The target is Ribonuclease 3 from Metamycoplasma orale, an enzyme family that cuts double-stranded RNA; the chain used here may be only one domain of it. The binder is a nanobody. Every structure and every outcome below was computed: a structure prediction model's interface score, not a laboratory assay, decided whether each variant was favored, and whether any of these designs really binds is unknown.

Target sequence: MLIDLGIDLKGININTFCEALTHTTFSNEHKNVQNFEYLEFLGDAIIEFVVTAEIYKRFPNYNEGMATQHRISIVNNHTLSTISRKLKIIDNIRTGNKAFINGQNEKVDSDFFEAFIAALYVEKGLDFATKFLLKTLKNIFIKSTLKRLQILKPQYRNCFNQPALLI

Starting nanobody sequence: QVQLVESGGGLVQAGGSLRLSCAASGSVSSRDPAGWYRQAPGKQRELVAAIDGLDDPAYADSVKGRFTLSRDNAKNTVYLQMNSLKPEDTAVYYCNVNGGRSYWGQGTQVTVSS

Predicted starting complex, target first:
Amino acid sequence: MLIDLGIDLKGININTFCEALTHTTFSNEHKNVQNFEYLEFLGDAIIEFVVTAEIYKRFPNYNEGMATQHRISIVNNHTLSTISRKLKIIDNIRTGNKAFINGQNEKVDSDFFEAFIAALYVEKGLDFATKFLLKTLKNIFIKSTLKRLQILKPQYRNCFNQPALLI
Amino acid sequence: QVQLVESGGGLVQAGGSLRLSCAASGSVSSRDPAGWYRQAPGKQRELVAAIDGLDDPAYADSVKGRFTLSRDNAKNTVYLQMNSLKPEDTAVYYCNVNGGRSYWGQGTQVTVSS
């Protein structure tokens, strides 16, 4: 998995990635095994910061509300779970015998992506984690830009005899 | 105050090419997001292509690989190169620059005949 994602294994502690891929059901069944949750806590902050900074660079015309709405359209369970499945992160998680009896969901898949980003940060540093994350999100940024610009078009409709978004 | 002047529209045979230009007058930053929209008769206005503050272009799926958006900051001009044109590309094309306020051109007609 890591080599397929272009992550050099030289000098890394592989246990950090094992923890990032360890579901609570596995750690409940195995003594002294750390689960992904504390790494998820860290990864959530890293993703939020990196995406916020990127929006700030790309859209200097935004106010805080527009930037927040654009960030929400990227940093959400659906988007991050889609990435987690595309990168095959969820294919490599360790689970207990009864995990996901009703199947996995978007929140769980998203949480593992966050934990994975944190493992990259811990083992490869912020610059590497940032570059990896932005490369992974590039097409999503492009698609979210199109969607956000399409939504803002109603102001244009005022100039072309369309109903105004005024009053 | 910003004014946008669009040019380059017209009638072209299917498979042909056109280049749309959008020249901005006034205070327009080279970092302002800009793009092209189109509206066909009886259809809603749709985004065709946009370029952001890092000069990364984005394209609607219907035009990917055929249209190329570029910006010439020295001339304050945004270009849309349209290749391999199809009759379904027939529409009025509108330039947009979003520099805190949204500015629009008057539109230029593109008609693609079979």

Residues are numbered sequentially along each chain, not by an antibody scheme. In the predicted complex, the starting nanobody sat on two neighboring parts of the target. One was the end of a helix carrying K57 and R58, together with the loop that follows it, F59 to N63. The other was a second helix carrying I142, L146 and L149, which runs into a loop at Q150 and I151.

The binder's CDR2 covered the first helix. D52 and D56 both formed salt bridges with the target's R58, G53 made a backbone-to-backbone hydrogen bond with the same residue, and L54 lay over K57 and R58. A58, at the end of CDR2, rested on I142 and L146. From CDR1, P33 sat against F59 and N61, and from CDR3, N98 hydrogen-bonded to N61, partly through its own backbone. Framework residues Y37 and L47 met the second helix around L149.

## R31Y, D52Y and A58Y

This variant placed three tyrosines at once, two of them in CDR2, and was disfavored by the calculation. In the parent sequence, R31 of CDR1 made only marginal contact with the target's K57 and P60, D52 held its salt bridge to R58 and also touched F59, and A58 sat against I142 and L146. The model gave no reliable placement for the new side chains, so their contacts can't be read. Replacing D52 removed a negative charge facing the positive R58, which may have contributed, but the three replacements were made together and their shares can't be separated. The parent sequence was unchanged.

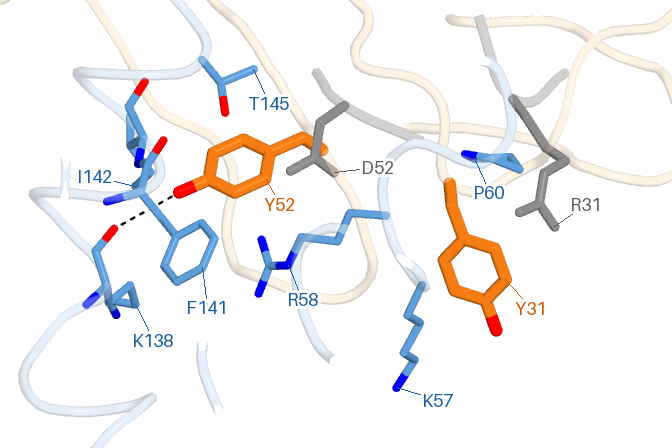
Close-up of R31Y and D52Y, old side chains in gray and new ones in orange, with target residues including K57, R58, P60 and I142 in blue. These views use one predicted model apiece and draw its polar contacts as dashes; some don't hold up in repeat predictions, and the text doesn't count them.

## P33G

P33 sits in CDR1, and here it became glycine. The replacement is predicted to be deleterious. The proline had been in contact with the target's F59 and N61, in the loop after the first helix. Glycine has no side chain, so the likeliest reason is the loss of that nonpolar surface. The variant's own pose was too uncertain to show what took its place. The parent sequence stayed as it was.

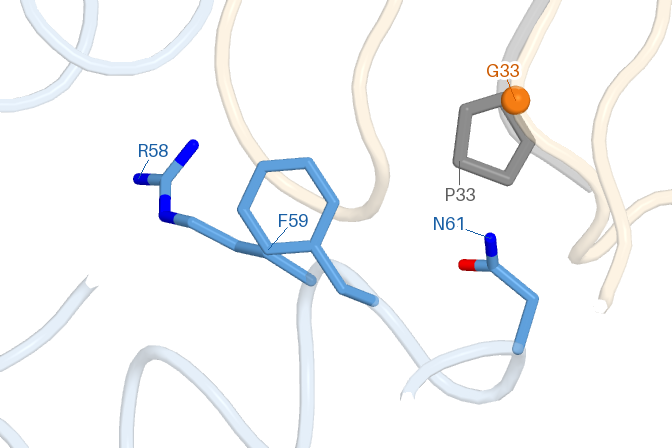
Close-up of P33G, laid onto the earlier design's pose, with target residues R58, F59 and N61.

## L54A

In this variant the CDR2 leucine at 54 was cut back to alanine, which is computed to be unfavorable. L54 had covered the target's K57 and R58, where a nonpolar side chain can rest on the carbon-rich stretches of lysine and arginine. Alanine is much smaller, and the lost contact area probably explains the result, although the model didn't position the variant confidently. L54 was retained.

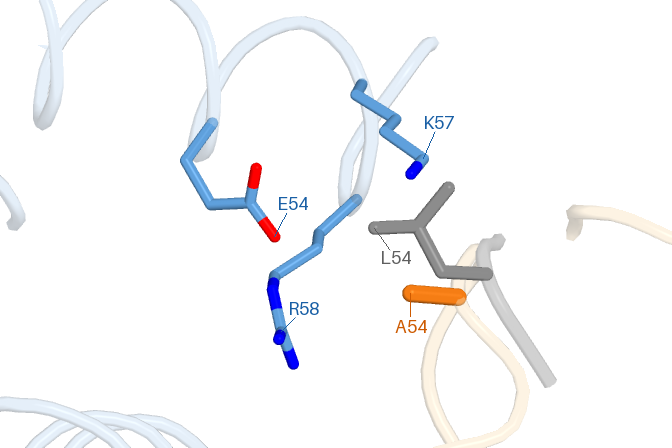
Close-up of L54A, with target residues E54, K57 and R58.

## G53Q

Next, G53 in CDR2 was exchanged for glutamine. The calculation disfavored it. G53 had met R58 of the target through a hydrogen bond between the two backbones, a contact that needs the chains close together. Glutamine adds a sizeable side chain where there had been none, and crowding is a reasonable inference. No dependable pose was available to confirm it, and the parent sequence kept its glycine.

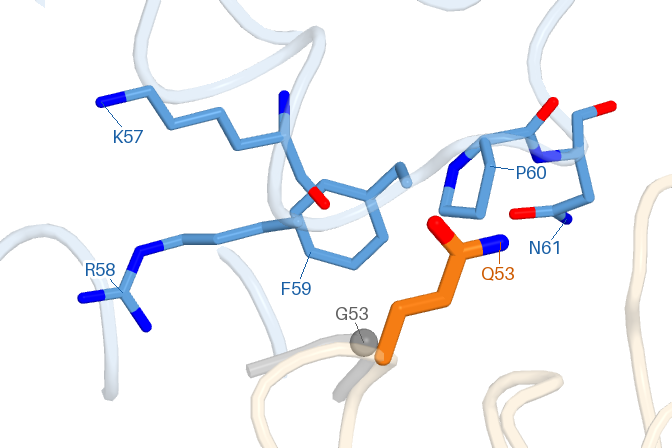
Close-up of G53Q, laid onto the earlier design's pose, with target residues including K57, R58, F59 and N61.

## R31Y

Here the CDR1 replacement R31Y was tested by itself. It is predicted to be deleterious, so this tyrosine was unfavorable even without changes at D52 and A58. The contacts don't explain why: R31 had only grazed the target's K57 and P60, and the placement of the tyrosine was unclear. If anything, removing a positive charge near K57 might have been expected to help. The parent sequence still carried R31.

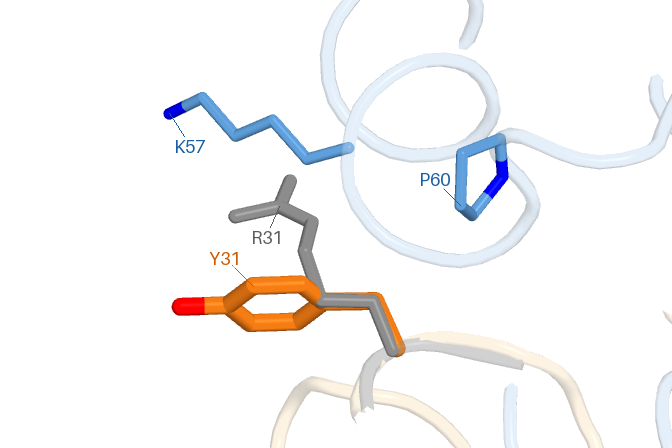
Close-up of R31Y, laid onto the earlier design's pose, with target residues K57 and P60.

## G100R

This replacement put an arginine in place of a glycine in CDR3. It is computed to be favorable, and R100 entered the parent sequence. The contacts offer no direct explanation. G100 had come only marginally near the target's N61, and R100 made no lasting contact with the target in this variant's predicted pose. The nanobody as a whole shifted on the surface, so the gain may reflect that resettling rather than anything the new side chain touched.

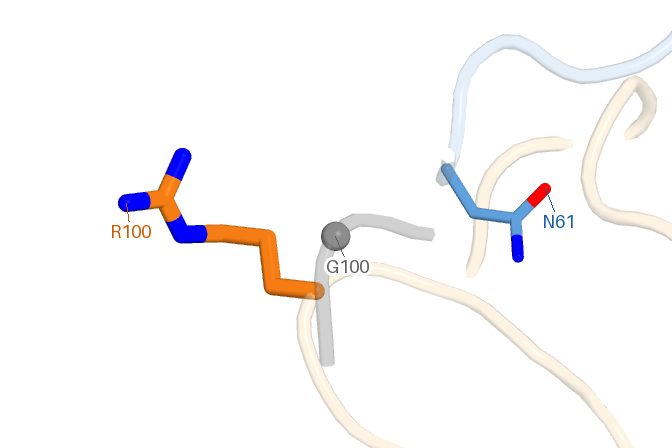
Close-up of G100R, with target residue N61.

## D52T

With R100 in place, D52 of CDR2 was changed to threonine. The calculation strongly disfavored this variant. D52 had formed a salt bridge with the target's R58 and touched F59 beside it. Threonine is polar but uncharged, so it can't replace the salt bridge, and that loss is the most plausible reason for so large a drop. The variant's pose was not trustworthy enough to show new contacts. D52 remained.

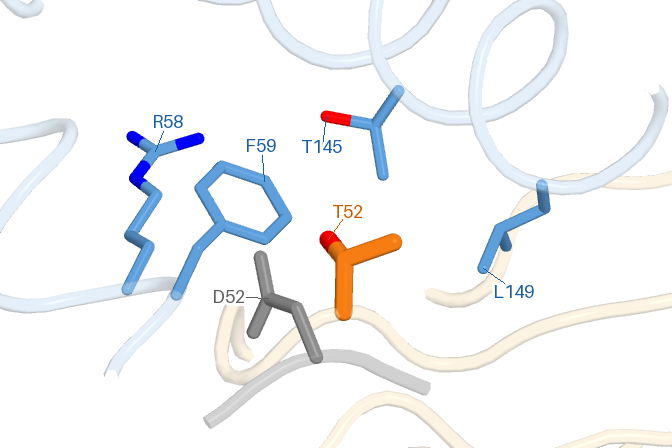
Close-up of D52T, with target residues R58, F59, T145 and L149.

## D52W, L54V and R101P

Two CDR2 replacements, D52W and L54V, were combined with R101P in CDR3. The variant is predicted to be strongly deleterious. D52 and L54 both met R58 in the parent sequence, one through charge and the other through nonpolar contact, while R101 had no steady contact with the target. Tryptophan offers a large aromatic surface but no negative charge for R58, which probably counted against it. Still, the three changes came together, the pose was unreliable, and the damage can't be divided among them. None was kept.

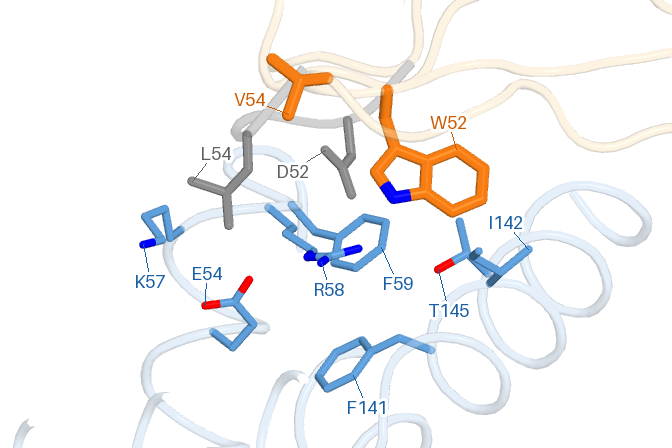
Close-up of D52W and L54V, with target residues including K57, R58, F59 and I142.

## N98R

In this variant the CDR3 asparagine at 98 was replaced by arginine. It is computed to be favorable, and R98 joined R100 in the parent sequence. N98 had lain against the target's N61. The arginine side chain instead hydrogen-bonded to the backbone of L149, at the end of the second helix, and also rested on that leucine. Arginine is longer and can pair hydrogen bonding with nonpolar contact, which suits this spot and may account for the gain. The pose shifted as well, so the side chain may not be the whole story.

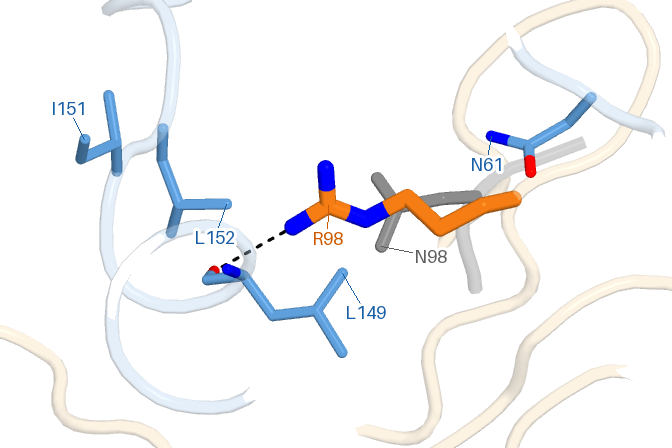
Close-up of N98R, with target residues N61, L149, I151 and L152.

## V28I, D32Y and S102D

Two CDR1 replacements, V28I and D32Y, were made alongside S102D in CDR3. The calculation favored the combination, and all three passed into the parent sequence. The clearest new contact was at 32: the aspartate had only skimmed the target's P60, whereas the tyrosine lay against both P60 and N61. An aromatic ring is well suited to a proline surface, so this is a likely contributor. D102 came lightly into contact with L166, I28 touched nothing steadily, and the unchanged D56 picked up a salt bridge with K138. No variant separated the three, so the credit is shared.

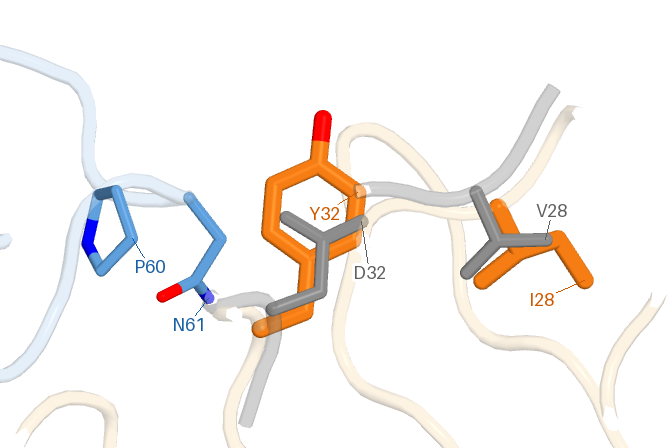
Close-up of V28I and D32Y, with target residues P60 and N61.

## P33D

P33 was changed again, this time to aspartate, and the result is predicted to be strongly deleterious. The proline still sat against the target's F59 and N61. Aspartate removes that nonpolar surface and puts a charge close to an aromatic residue, a poor match in size and polarity. That reading also fits the earlier glycine, which lost the same surface. The model's placement of D33 was too doubtful to add detail, and P33 stayed.

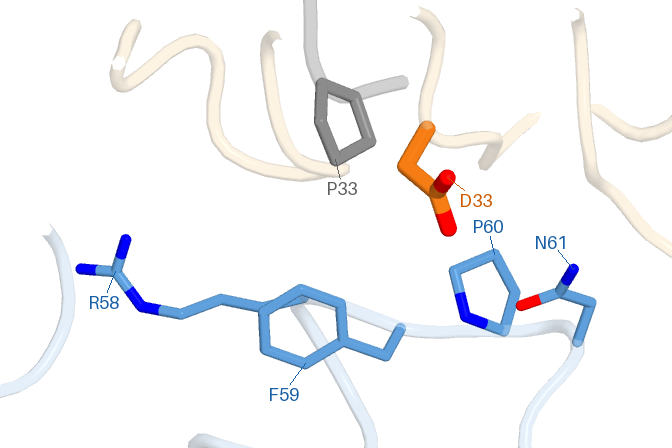
Close-up of P33D, with target residues R58, F59, P60 and N61.

## N96L

N96, near the start of CDR3, was replaced by leucine. The change is predicted to be neutral. N96 had made no steady contact with the target, and L96 reached L149 only lightly. Around it, A50 came to rest on L149 and the side chain of R98 gained a hydrogen bond to the backbone of R148. These additions look helpful, yet the calculation gave them no clear benefit. The parent sequence kept N96.

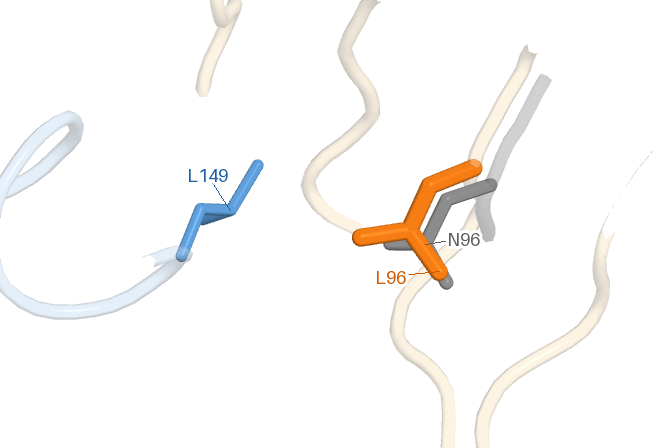
Close-up of N96L, with target residue L149.

## S30P

This variant carried proline instead of serine at position 30 in CDR1. The calculation neither favored nor disfavored it. Neither side chain made steady contact with the target, which is consistent with a replacement of little consequence. S30 was left in place.

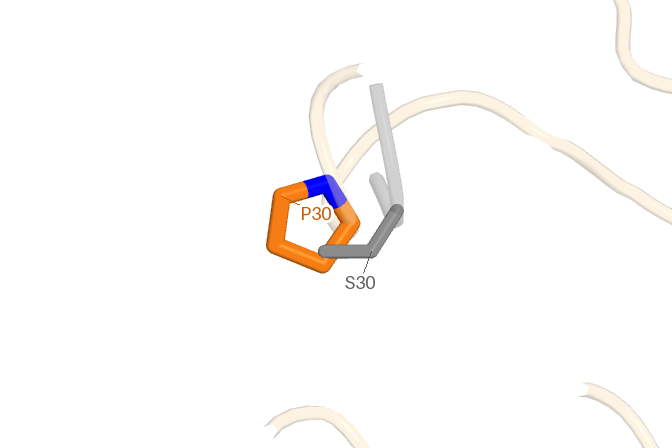
Close-up of S30P, where no target residue is close enough to be drawn.

## P57A, R98I and D102T

Three replacements were made together: P57A in CDR2, and R98I and D102T in CDR3. The variant is computed to be unfavorable. A57 kept the same slight contact with the target's I142 that P57 had. I98 kept the backbone hydrogen bond to N61 and lay against L149 and L152, but it couldn't reproduce the arginine side chain's hydrogen bond to the backbone of L149. T102 exchanged a light touch on L166 for one on L152. The lost hydrogen bond may have mattered, though the pose also moved and no single replacement can be blamed. The parent sequence was unchanged.

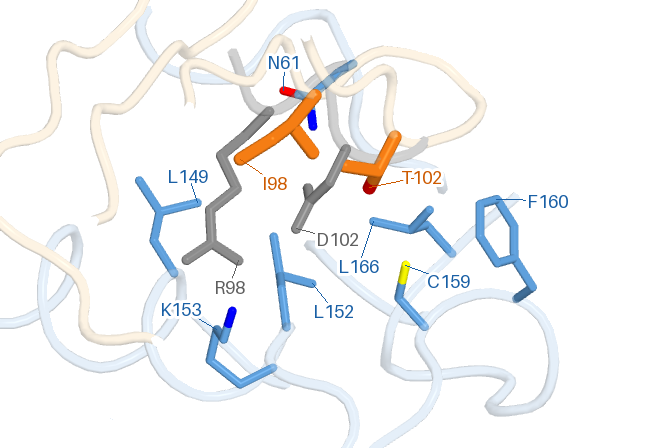
Close-up of R98I and D102T, with target residues including N61, L149, L152 and L166.

## G53L

At G53 in CDR2, leucine was now tried. The calculation strongly disfavored it. Glycine had been holding its backbone-to-backbone hydrogen bond with the target's R58. Leucine, like glutamine before it, adds bulk at a close approach, and crowding would fit both results. The pose was again too uncertain to prove it. G53 was kept.

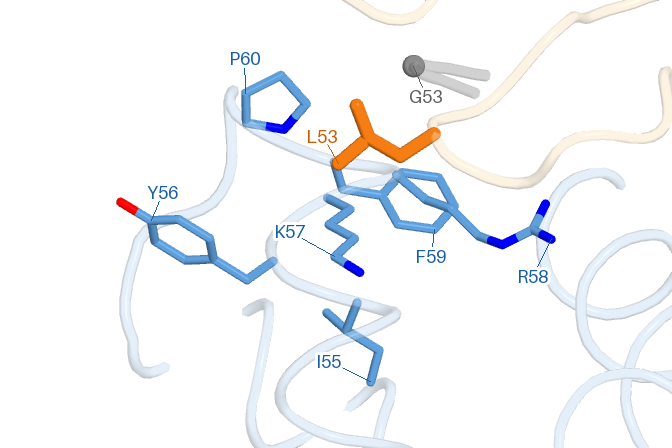
Close-up of G53L, laid onto the earlier design's pose, with target residues including K57, R58, F59 and P60.

## S29N, R31H, P57A and N96L

This variant combined two CDR1 replacements, S29N and R31H, with P57A in CDR2 and N96L in CDR3. It is predicted to be beneficial, and all four were adopted into the parent sequence. L96 now sat firmly against the target's L149, one nonpolar side chain on another. Nearby, A50 gained contact with T145 and L146, and Y37 hydrogen-bonded to the backbone of I151. H31 and A57 made the same slight contacts as the residues they replaced, N29 touched nothing steadily, and the salt bridge between D56 and K138 was lost. Since N96L alone had been neutral, the benefit can't be assigned to it; it may depend on the combination.

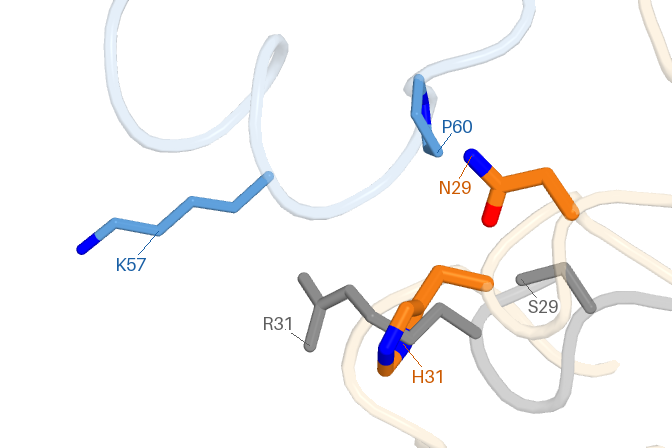
Close-up of S29N and R31H, with target residues K57 and P60.

## D52Q

D52 was replaced once more, by glutamine, and the variant is computed to be strongly unfavorable. The aspartate had kept its salt bridge to the target's R58 and its contact with F59. Glutamine is polar and somewhat longer but carries no charge. Like threonine, it can't form the salt bridge, which supports the view that the negative charge is what matters here. No reliable pose was obtained, and D52 stayed.

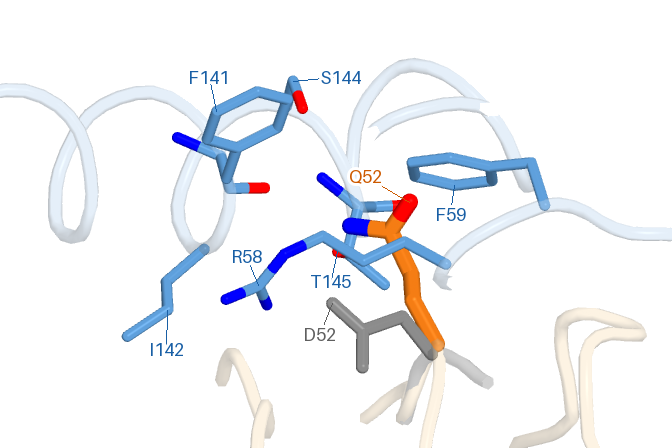
Close-up of D52Q, laid onto the earlier design's pose, with target residues including R58, F59, I142 and T145.

## The final design and what this target wants

The best design overall was the variant that brought in S29N, R31H, P57A and N96L on top of the earlier gains. It ranked far better than the starting nanobody, although its predicted interface is only moderately confident.

Final nanobody sequence: QVQLVESGGGLVQAGGSLRLSCAASGSINSHYPAGWYRQAPGKQRELVAAIDGLDDAAYADSVKGRFTLSRDNAKNTVYLQMNSLKPEDTAVYYCLVRGRRDYWGQGTQVTVSS

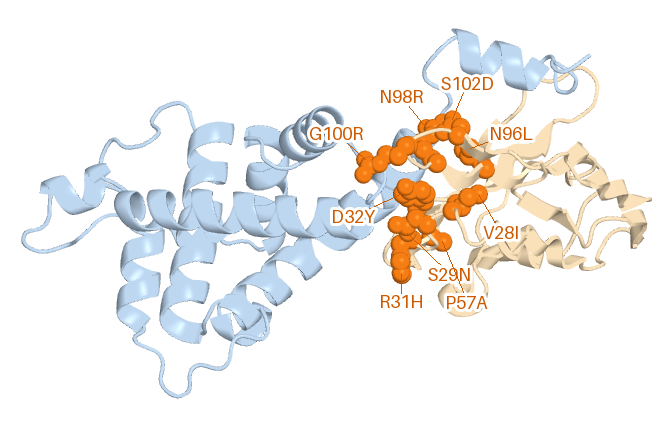
The whole final complex, with the target in pale blue, the binder in pale orange, and the side chains that differ from the start shown as orange spheres.

The predictions favor a binder that answers the target's R58 with negative charge. D52 is the clearest case: threonine and glutamine were each strongly disfavored alone, and the variants containing tyrosine or tryptophan there also lost. D56 bonds to R58 too, but was never tested. Beside them, the predictions favor glycine at 53, where both larger residues failed, and leucine at 54, where alanine was worse; valine was tried there only in company.

Against the loop at F59 to N61, they favor proline at 33 over glycine or aspartate. Tyrosine at 32 suits P60 and N61, though it arrived with two other changes.

Around L149, they favor arginine at 98, which in the final model hydrogen-bonds to the backbones of R148 and Q150 while lying against L149. Leucine at 96 adds nonpolar contact, but its value is proven only as part of a group. Arginine at 100 was favored before it had any steady contact; in the final model it hydrogen-bonds to the backbones of N61 and Y62.

What the predictions advise against is removing the charge at 52, adding bulk at 53, trimming 54 to alanine, giving up the proline at 33, or placing tyrosine at 31.